Side-chain changes in a minibinder against a WGR domain-containing protein

The starting design is an 82-residue minibinder that rests its second and third helices, and the loop between them, against a largely helical site on a WGR domain-containing protein from Agaricales.

Target: MSSTKRSTKSGPKSRYQIIKDGWGSRTNFQYSYGLKMTPEDIEEGNRILEAFEEQEKLEWEEANKNK

Starting design: SLEEIRRLAERVEAVAREVGRMEPSSEELRQFLRMVLQKGKGAQALLRAARTGRLSQRSARKFAEIGLEKARILRERIRASQ

Predicted structure:
């Protein structure tokens, strides 16, 4: 039972929610794209996730633009 | 090329939209659908990251190709379960 709702409806998806929805875990995210869990490949994964977070934020902001 | 990545992203989004209208019959397929929908939403982000140099074009292409492959596999699995 959730004690607190970190609702994606009230703001853009968090990185954790993106990973959960798309891959279930960070390890699954990395391996599905041929990335390993080395520091260098984790940084590459972070860059991808930053792009995904930016996309979620842009979509959320666009939805609030025309009320 | 960025053109190839753009076309891949459009294809990922198209298949993801199609499977998003389908009704998966198992929890495994519903989890797979969530994964495919997330990848479809990310296709524009991958193109933008490649265009701005935040992600190599090789990496963006690979991500889009894998996303398309998984979306097509999910589509076939849902069709087979109907």
């Amino acid at each position: 039972m959730s004690s607190t709702k970190r609702s994606t409806k009230s703001g853009p998806k968090s990185r954790y929610q993106i990973i959960k929805d798309g891959w279930g875990s960070r390890t699954n995210f990395q391996y599905s794209y041929g990335l390993k869990m080395t520091p260098e490949d984790i940084e590459e994964g972070n860059r991808i996730l930053e792009a995904f977070e930016e996309q979620e934020k842009l979509e959320w902001e666009e939805a609030n633009k025309n009320k | 090329s960025l053109e190839e990545i753009r076309r891949l992203a459009e294809r990922v989004e198209a298949v993801a939209r199609e499977v998003g209208r389908m009704e998966p019959s198992s929890e495994e397929l519903r989890q797979f659908l969530r994964m495919v929908l997330q990848k479809g939403k990310g296709a524009q982000a991958l193109l933008r990251a490649a265009r701005t140099g935040r992600l190599s074009q090789r990496s963006a292409r690979k991500f889009a190709e894998i996303g398309l492959e998984k979306a097509r596999i999910l589509r076939e699995r849902i069709r087979a379960s109907q």

From the binder's second helix, Met35, Gln38 and Lys39 gather around target Gly22 and Trp23, while Ala45 and Leu46 meet target Phe52. Binder Leu55, Phe63 and Ile66 cover target Ile48 and Tyr33.

All structures and outcomes here come from a structural model: they are plausible predictions, untested by experiment. Each mutant is made from the reference, the best design so far, and replaces it only by ranking better. Changes are always in the binder.

1. What happens on changing lysine 41 to arginine? Result: the mutant ranks about the same, so lysine stays. Arginine keeps the salt bridge to target Glu56 and adds one to Glu59, but still lies near the target's positive Lys13. An extra charge pair need not bring a gain.

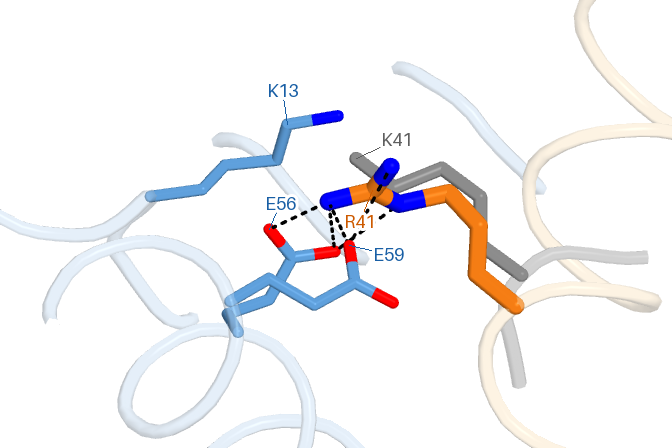
Lysine 41 to arginine beside target Lys13, Glu56 and Glu59, with the old side chain gray, the new one orange and target residues blue. Throughout, dashed lines are the polar contacts of just the one model drawn; the description keeps to bonds found in a majority of the models.

2. How does leucine 55 to isoleucine fare in the loop? Result: binding is predicted to be essentially unchanged, and leucine is kept. Isoleucine still covers target Ile48 and also reaches Arg47, while binder Phe63 picks up target Phe29. These similar hydrophobic side chains seem interchangeable here.

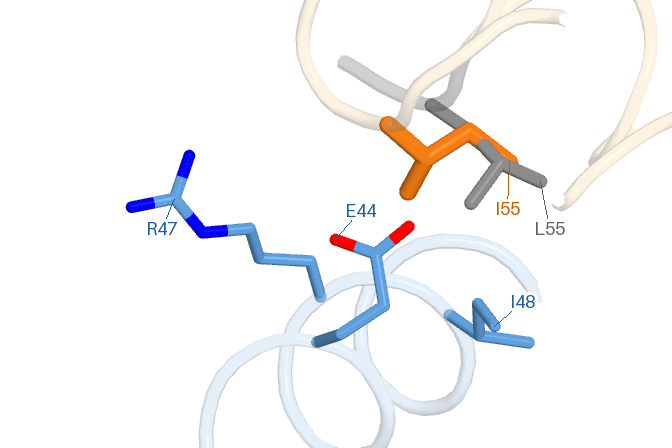
Leucine 55 to isoleucine, with target Glu44, Arg47 and Ile48.

3. What about methionine 35 to glutamate, lysine 39 to histidine and phenylalanine 63 to proline together? Result: the ranking holds level, and none is adopted. Glu35 shifts from target Gly22 to Trp23. His39 trades Trp23 and a hydrogen bond to the Gly22 backbone for Tyr33. Pro63 still meets target Tyr33 and Ile48, hinting that an aromatic ring is dispensable there.

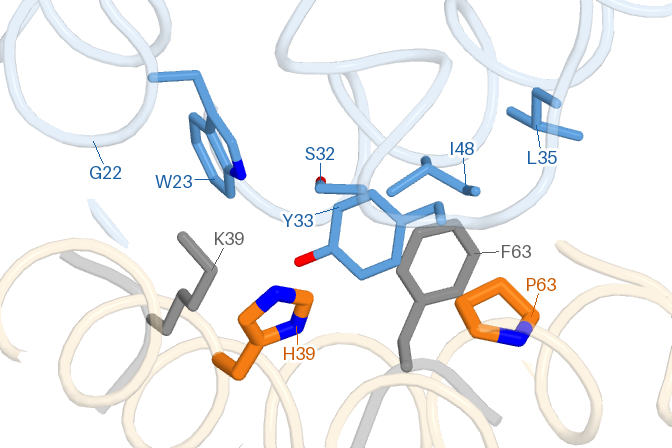
Lysine 39 to histidine and phenylalanine 63 to proline, with target Gly22, Trp23, Tyr33 and Ile48.

4. Suppose we combine arginine 34 to glutamine, alanine 45 to lysine and phenylalanine 63 to leucine? Result: this ranks far worse, and the model cannot place the binder reliably. Ala45 sat against target Ala51, Phe52 and Gln55, where a long, charged lysine may not fit, though the three changes cannot be separated.

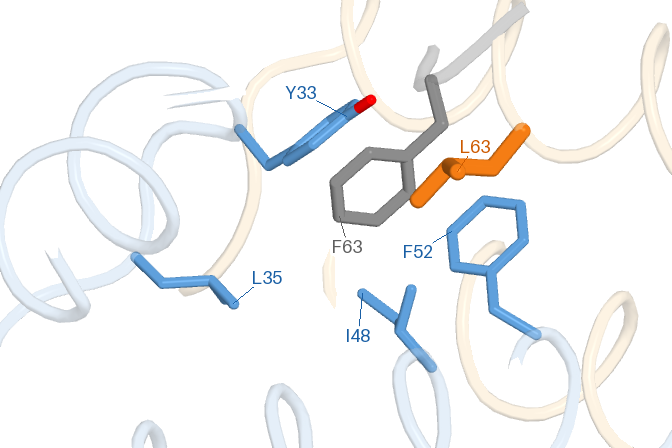
Phenylalanine 63 to leucine, with target Tyr33, Leu35, Ile48 and Phe52.

5. And methionine 35 to tryptophan alone? Result: the change is predicted to diminish binding, and the pose becomes uncertain. Methionine lay against target Gly22. A flexible chain can adapt to that close backbone surface, whereas a rigid double ring probably cannot.

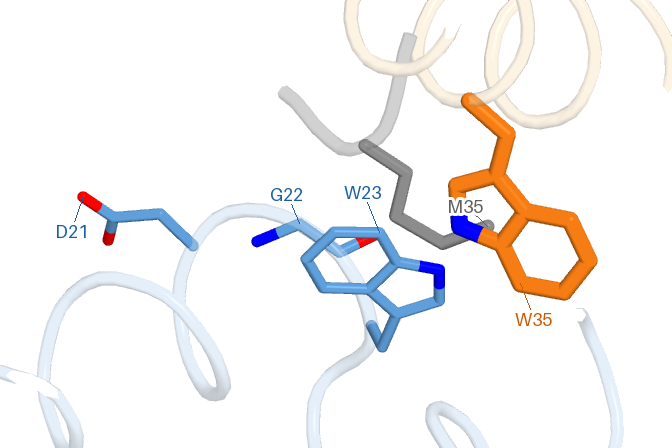
Methionine 35 to tryptophan, with target Asp21, Gly22 and Trp23.

6. What follows from lysine 41 to methionine, glycine 42 to alanine and isoleucine 66 to phenylalanine? Result: the mutant ranks worse, with no dependable placement. Methionine cannot form the salt bridge to target Glu56, and the other changes add bulk near target Phe52 and Tyr33. Any of these could be responsible.

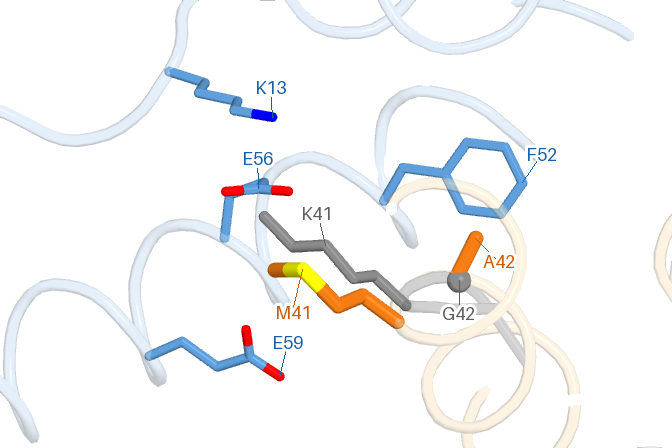
Lysine 41 to methionine and glycine 42 to alanine, with target Lys13, Phe52, Glu56 and Glu59.

7. Where do arginine 34 to glycine, glutamine 38 to aspartate and leucine 55 to tyrosine lead? Result: to a far worse ranking and an unsettled pose. Gln38 hydrogen-bonded to target Lys13 and nestled among Ile18, Asp21, Gly22 and Trp23. Aspartate is shorter and might repel Asp21, but glycine could also loosen the helix, and tyrosine could crowd target Ile48.

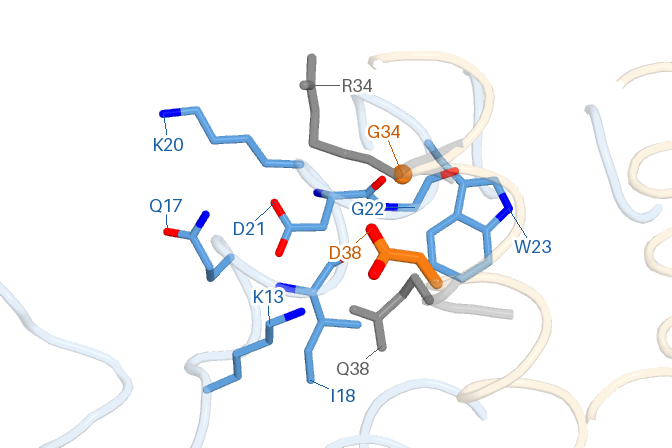
Glutamine 38 to aspartate and arginine 34 to glycine, laid onto the earlier design's pose, with target Lys13, Ile18, Asp21 and Trp23.

8. What does alanine 45 to asparagine do by itself? Result: it ranks worse, leaving the binder's position in doubt. Alanine's methyl group fitted against target Ala51, Phe52 and Gln55. This single change suggests that the spot has little room for a larger, polar group.

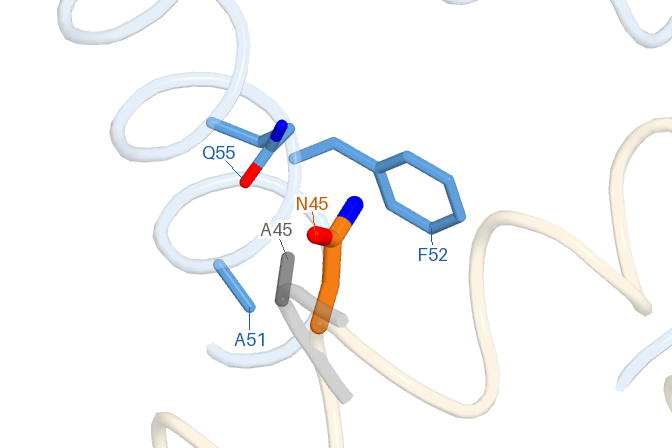
Alanine 45 to asparagine, with target Ala51, Phe52 and Gln55.

9. How about alanine 45 to tyrosine, arginine 48 to glutamate and leucine 55 to phenylalanine? Result: the trio is predicted to diminish binding greatly, and no clear pose emerges. Arg48 hydrogen-bonded to target Gln55 and leaned on Leu58. Glutamate reverses its charge beside an acidic helix, while rings replace two smaller contact residues; the cost may be shared.

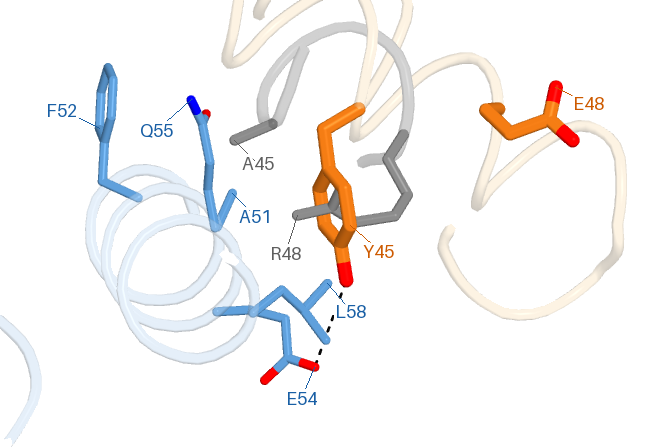
Alanine 45 to tyrosine and arginine 48 to glutamate, with target Phe52, Glu54, Gln55 and Leu58.

10. What if we take methionine 35 to leucine, arginine 48 to phenylalanine and phenylalanine 63 to tryptophan? Result: the mutant ranks far worse and cannot be docked with confidence. Phe48 cannot supply arginine's hydrogen bond to target Gln55, and Trp63 may be too large between target Tyr33 and Ile48. Neither explanation is tested separately.

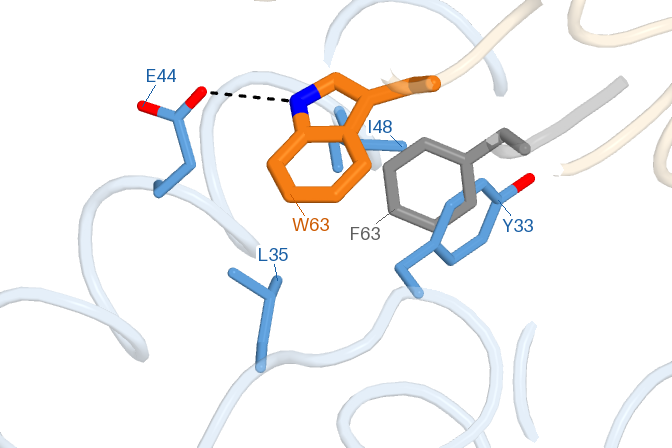
Phenylalanine 63 to tryptophan, with target Tyr33, Leu35, Glu44 and Ile48.

11. Does phenylalanine 63 to methionine make a difference? Result: hardly any in the ranking, so the reference stands. Methionine touches target Tyr33 and Ile48 just as phenylalanine did. As with proline, nonpolar contact without a ring appears sufficient.

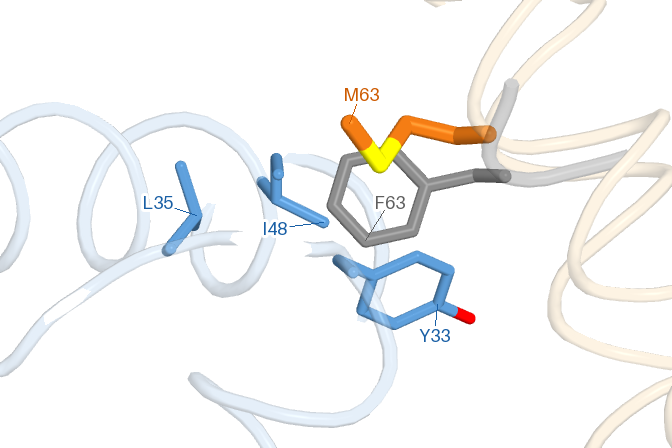
Phenylalanine 63 to methionine, with target Tyr33, Leu35 and Ile48.

12. What comes of leucine 55 to lysine? Result: this one change is predicted to diminish binding sharply, and the binder loses its defined placement. Leucine covered target Ile48. Lysine brings a positive charge to that hydrophobic spot, next to target Arg47, which may explain why it fares so differently from isoleucine.

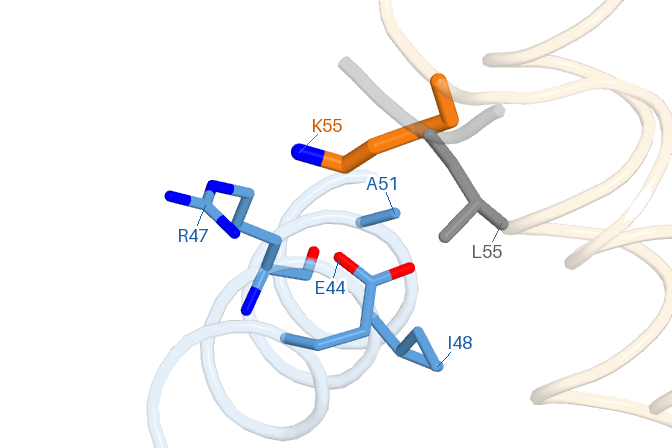
Leucine 55 to lysine, laid onto the earlier design's pose, with target Glu44, Arg47, Ile48 and Ala51.

13. How do glutamine 38 to phenylalanine, arginine 48 to histidine and arginine 54 to glutamine perform together? Result: they rank worse, with an unreliable pose. Phenylalanine cannot hydrogen-bond to target Lys13, and histidine may fall short of target Gln55. Binder Arg54 only grazed target Arg47 and Glu54. Lost polar contacts are a plausible cause.

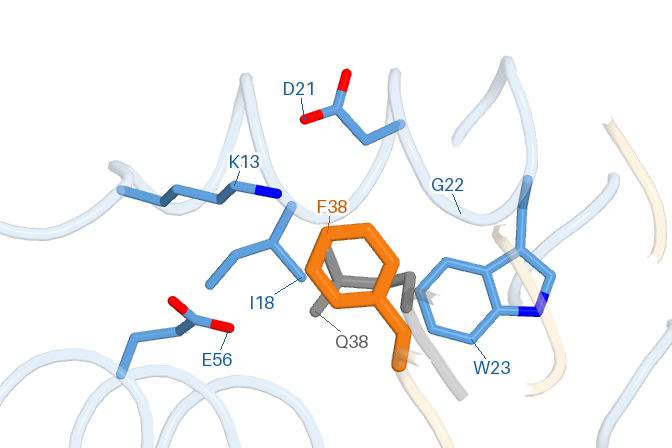
Glutamine 38 to phenylalanine, with target Lys13, Ile18, Trp23 and Glu56.

14. What of glutamine 44 to methionine, leucine 55 to glycine and lysine 62 to tyrosine? Result: the combination ranks far worse, and its placement is unresolved. Gln44 and Lys62 only brushed the target, whereas glycine removes the side chain covering target Ile48. That makes position 55 the likeliest cause, though unproven.

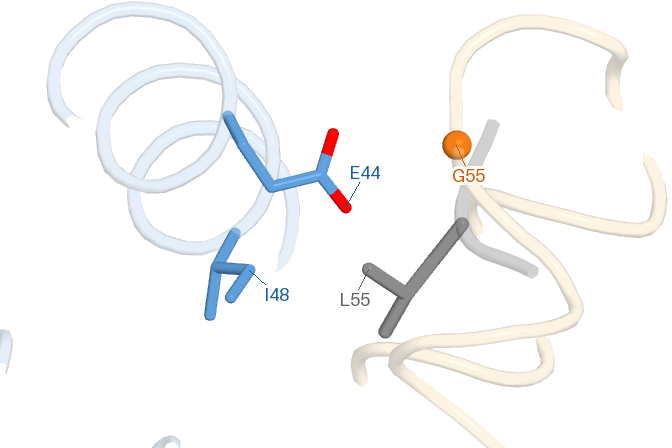
Leucine 55 to glycine, with target Glu44 and Ile48.

15. What do lysine 41 to arginine, alanine 45 to glycine and phenylalanine 63 to threonine do together? Result: they are predicted to boost binding greatly, and this mutant becomes the reference. Arg41 lies against target Glu59, Gly45 just skims Ala51 and Gln55, and Thr63 lightly touches Tyr33 and Phe52. Elsewhere, binder Leu55 gains target Arg47 and binder Lys62 gains Tyr33, while binder Gln38 loses Trp23. Arginine alone was neutral, so the smaller residues may let the helices settle better, but no single change can take the credit.

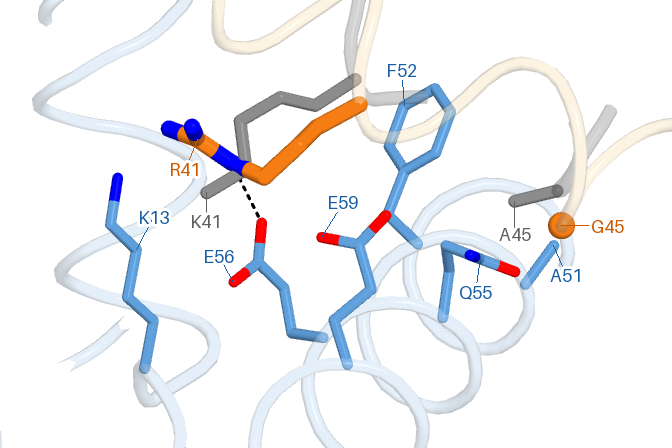
Lysine 41 to arginine and alanine 45 to glycine, with target Ala51, Phe52, Gln55, Glu56 and Glu59.

16. On this reference, what does lysine 39 to alanine do? Result: it ranks far better and is carried forward. Lysine began with a hydrogen bond to the target Gly22 backbone and contact with Trp23; alanine only brushes Trp23 and Tyr33. Yet binder Met35 and Gln38 now reach Trp23, and Thr63 reaches Ile48, although Arg41 and Lys62 lose their packing against target Glu59 and Tyr33. Removing the long, charged chain probably lets its neighbours fit more closely.

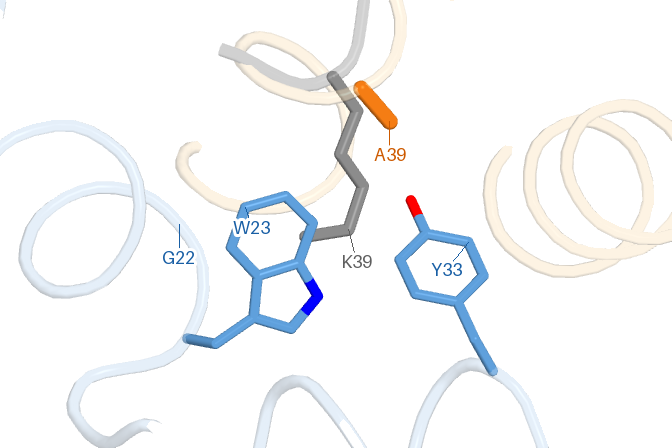
Lysine 39 to alanine, with target Gly22, Trp23 and Tyr33.

17. What happens with glycine 67 to tyrosine? Result: the mutant ranks far worse and is dropped. Glycine sat just within reach of target Tyr33, but tyrosine finds no lasting partner. Binder Leu55 loses target Ile48, and binder Arg54 loses its salt bridge to target Glu54. New contacts with target Asp21, Gln55 and Glu59 evidently do not compensate. The ring may disturb how the binder sits.

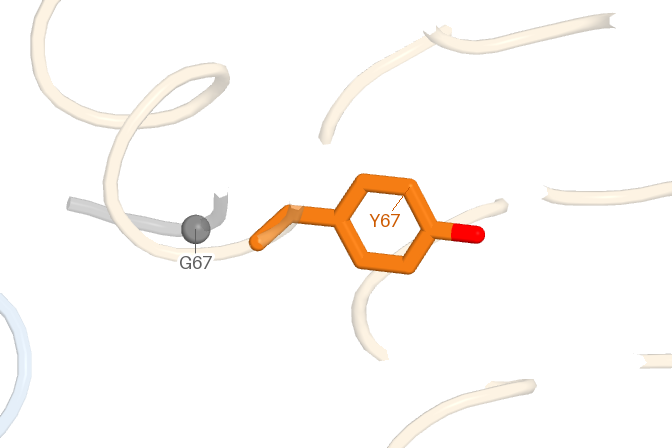
Glycine 67 to tyrosine, with no target residue close enough to be drawn.

The best design is mutant 16, which carries Ala39, Arg41, Gly45 and Thr63. It ranks far better than the start, and its interface is predicted with confidence.

Final design: SLEEIRRLAERVEAVAREVGRMEPSSEELRQFLRMVLQAGRGAQGLLRAARTGRLSQRSARKTAEIGLEKARILRERIRASQ

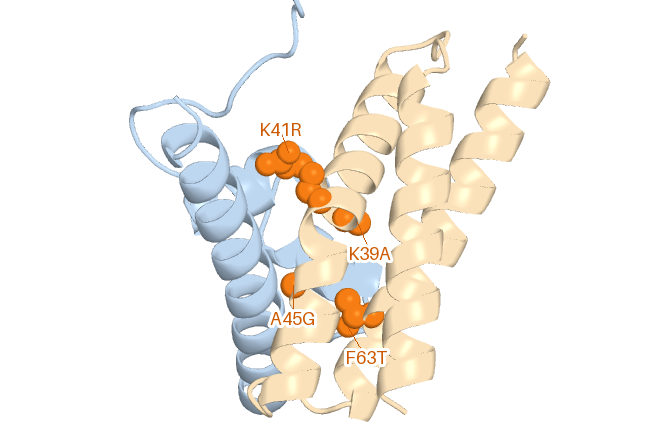
The final complex, with the target pale blue, the binder pale orange and side chains that differ from the start as orange spheres.

So what does this target want? The predictions favor nonpolar cover for its hydrophobic residues: binder Met35 on Gly22 and Trp23, Leu46 on Phe52, leucine or isoleucine at 55 on Ile48, and Ile66 on Tyr33. Position 63 meets target Tyr33 and Ile48 without needing a ring.

Polar contacts surround this core in the final model. Binder Gln38 hydrogen-bonds to target Lys13 and Glu56, binder Arg48 to Gln55, and binder Ser59 to Glu44. Binder Arg41 and Arg54 pair with the target's Glu56, Glu59 and Glu54. Most of these were never changed alone, so their individual worth is uncertain.

Finally, the predictions favor small residues at binder positions 39, 45 and 67. They argue against tryptophan at 35, asparagine and probably anything larger at 45, lysine at 55 and tyrosine at 67. Here, making room tends to serve better than adding bulk.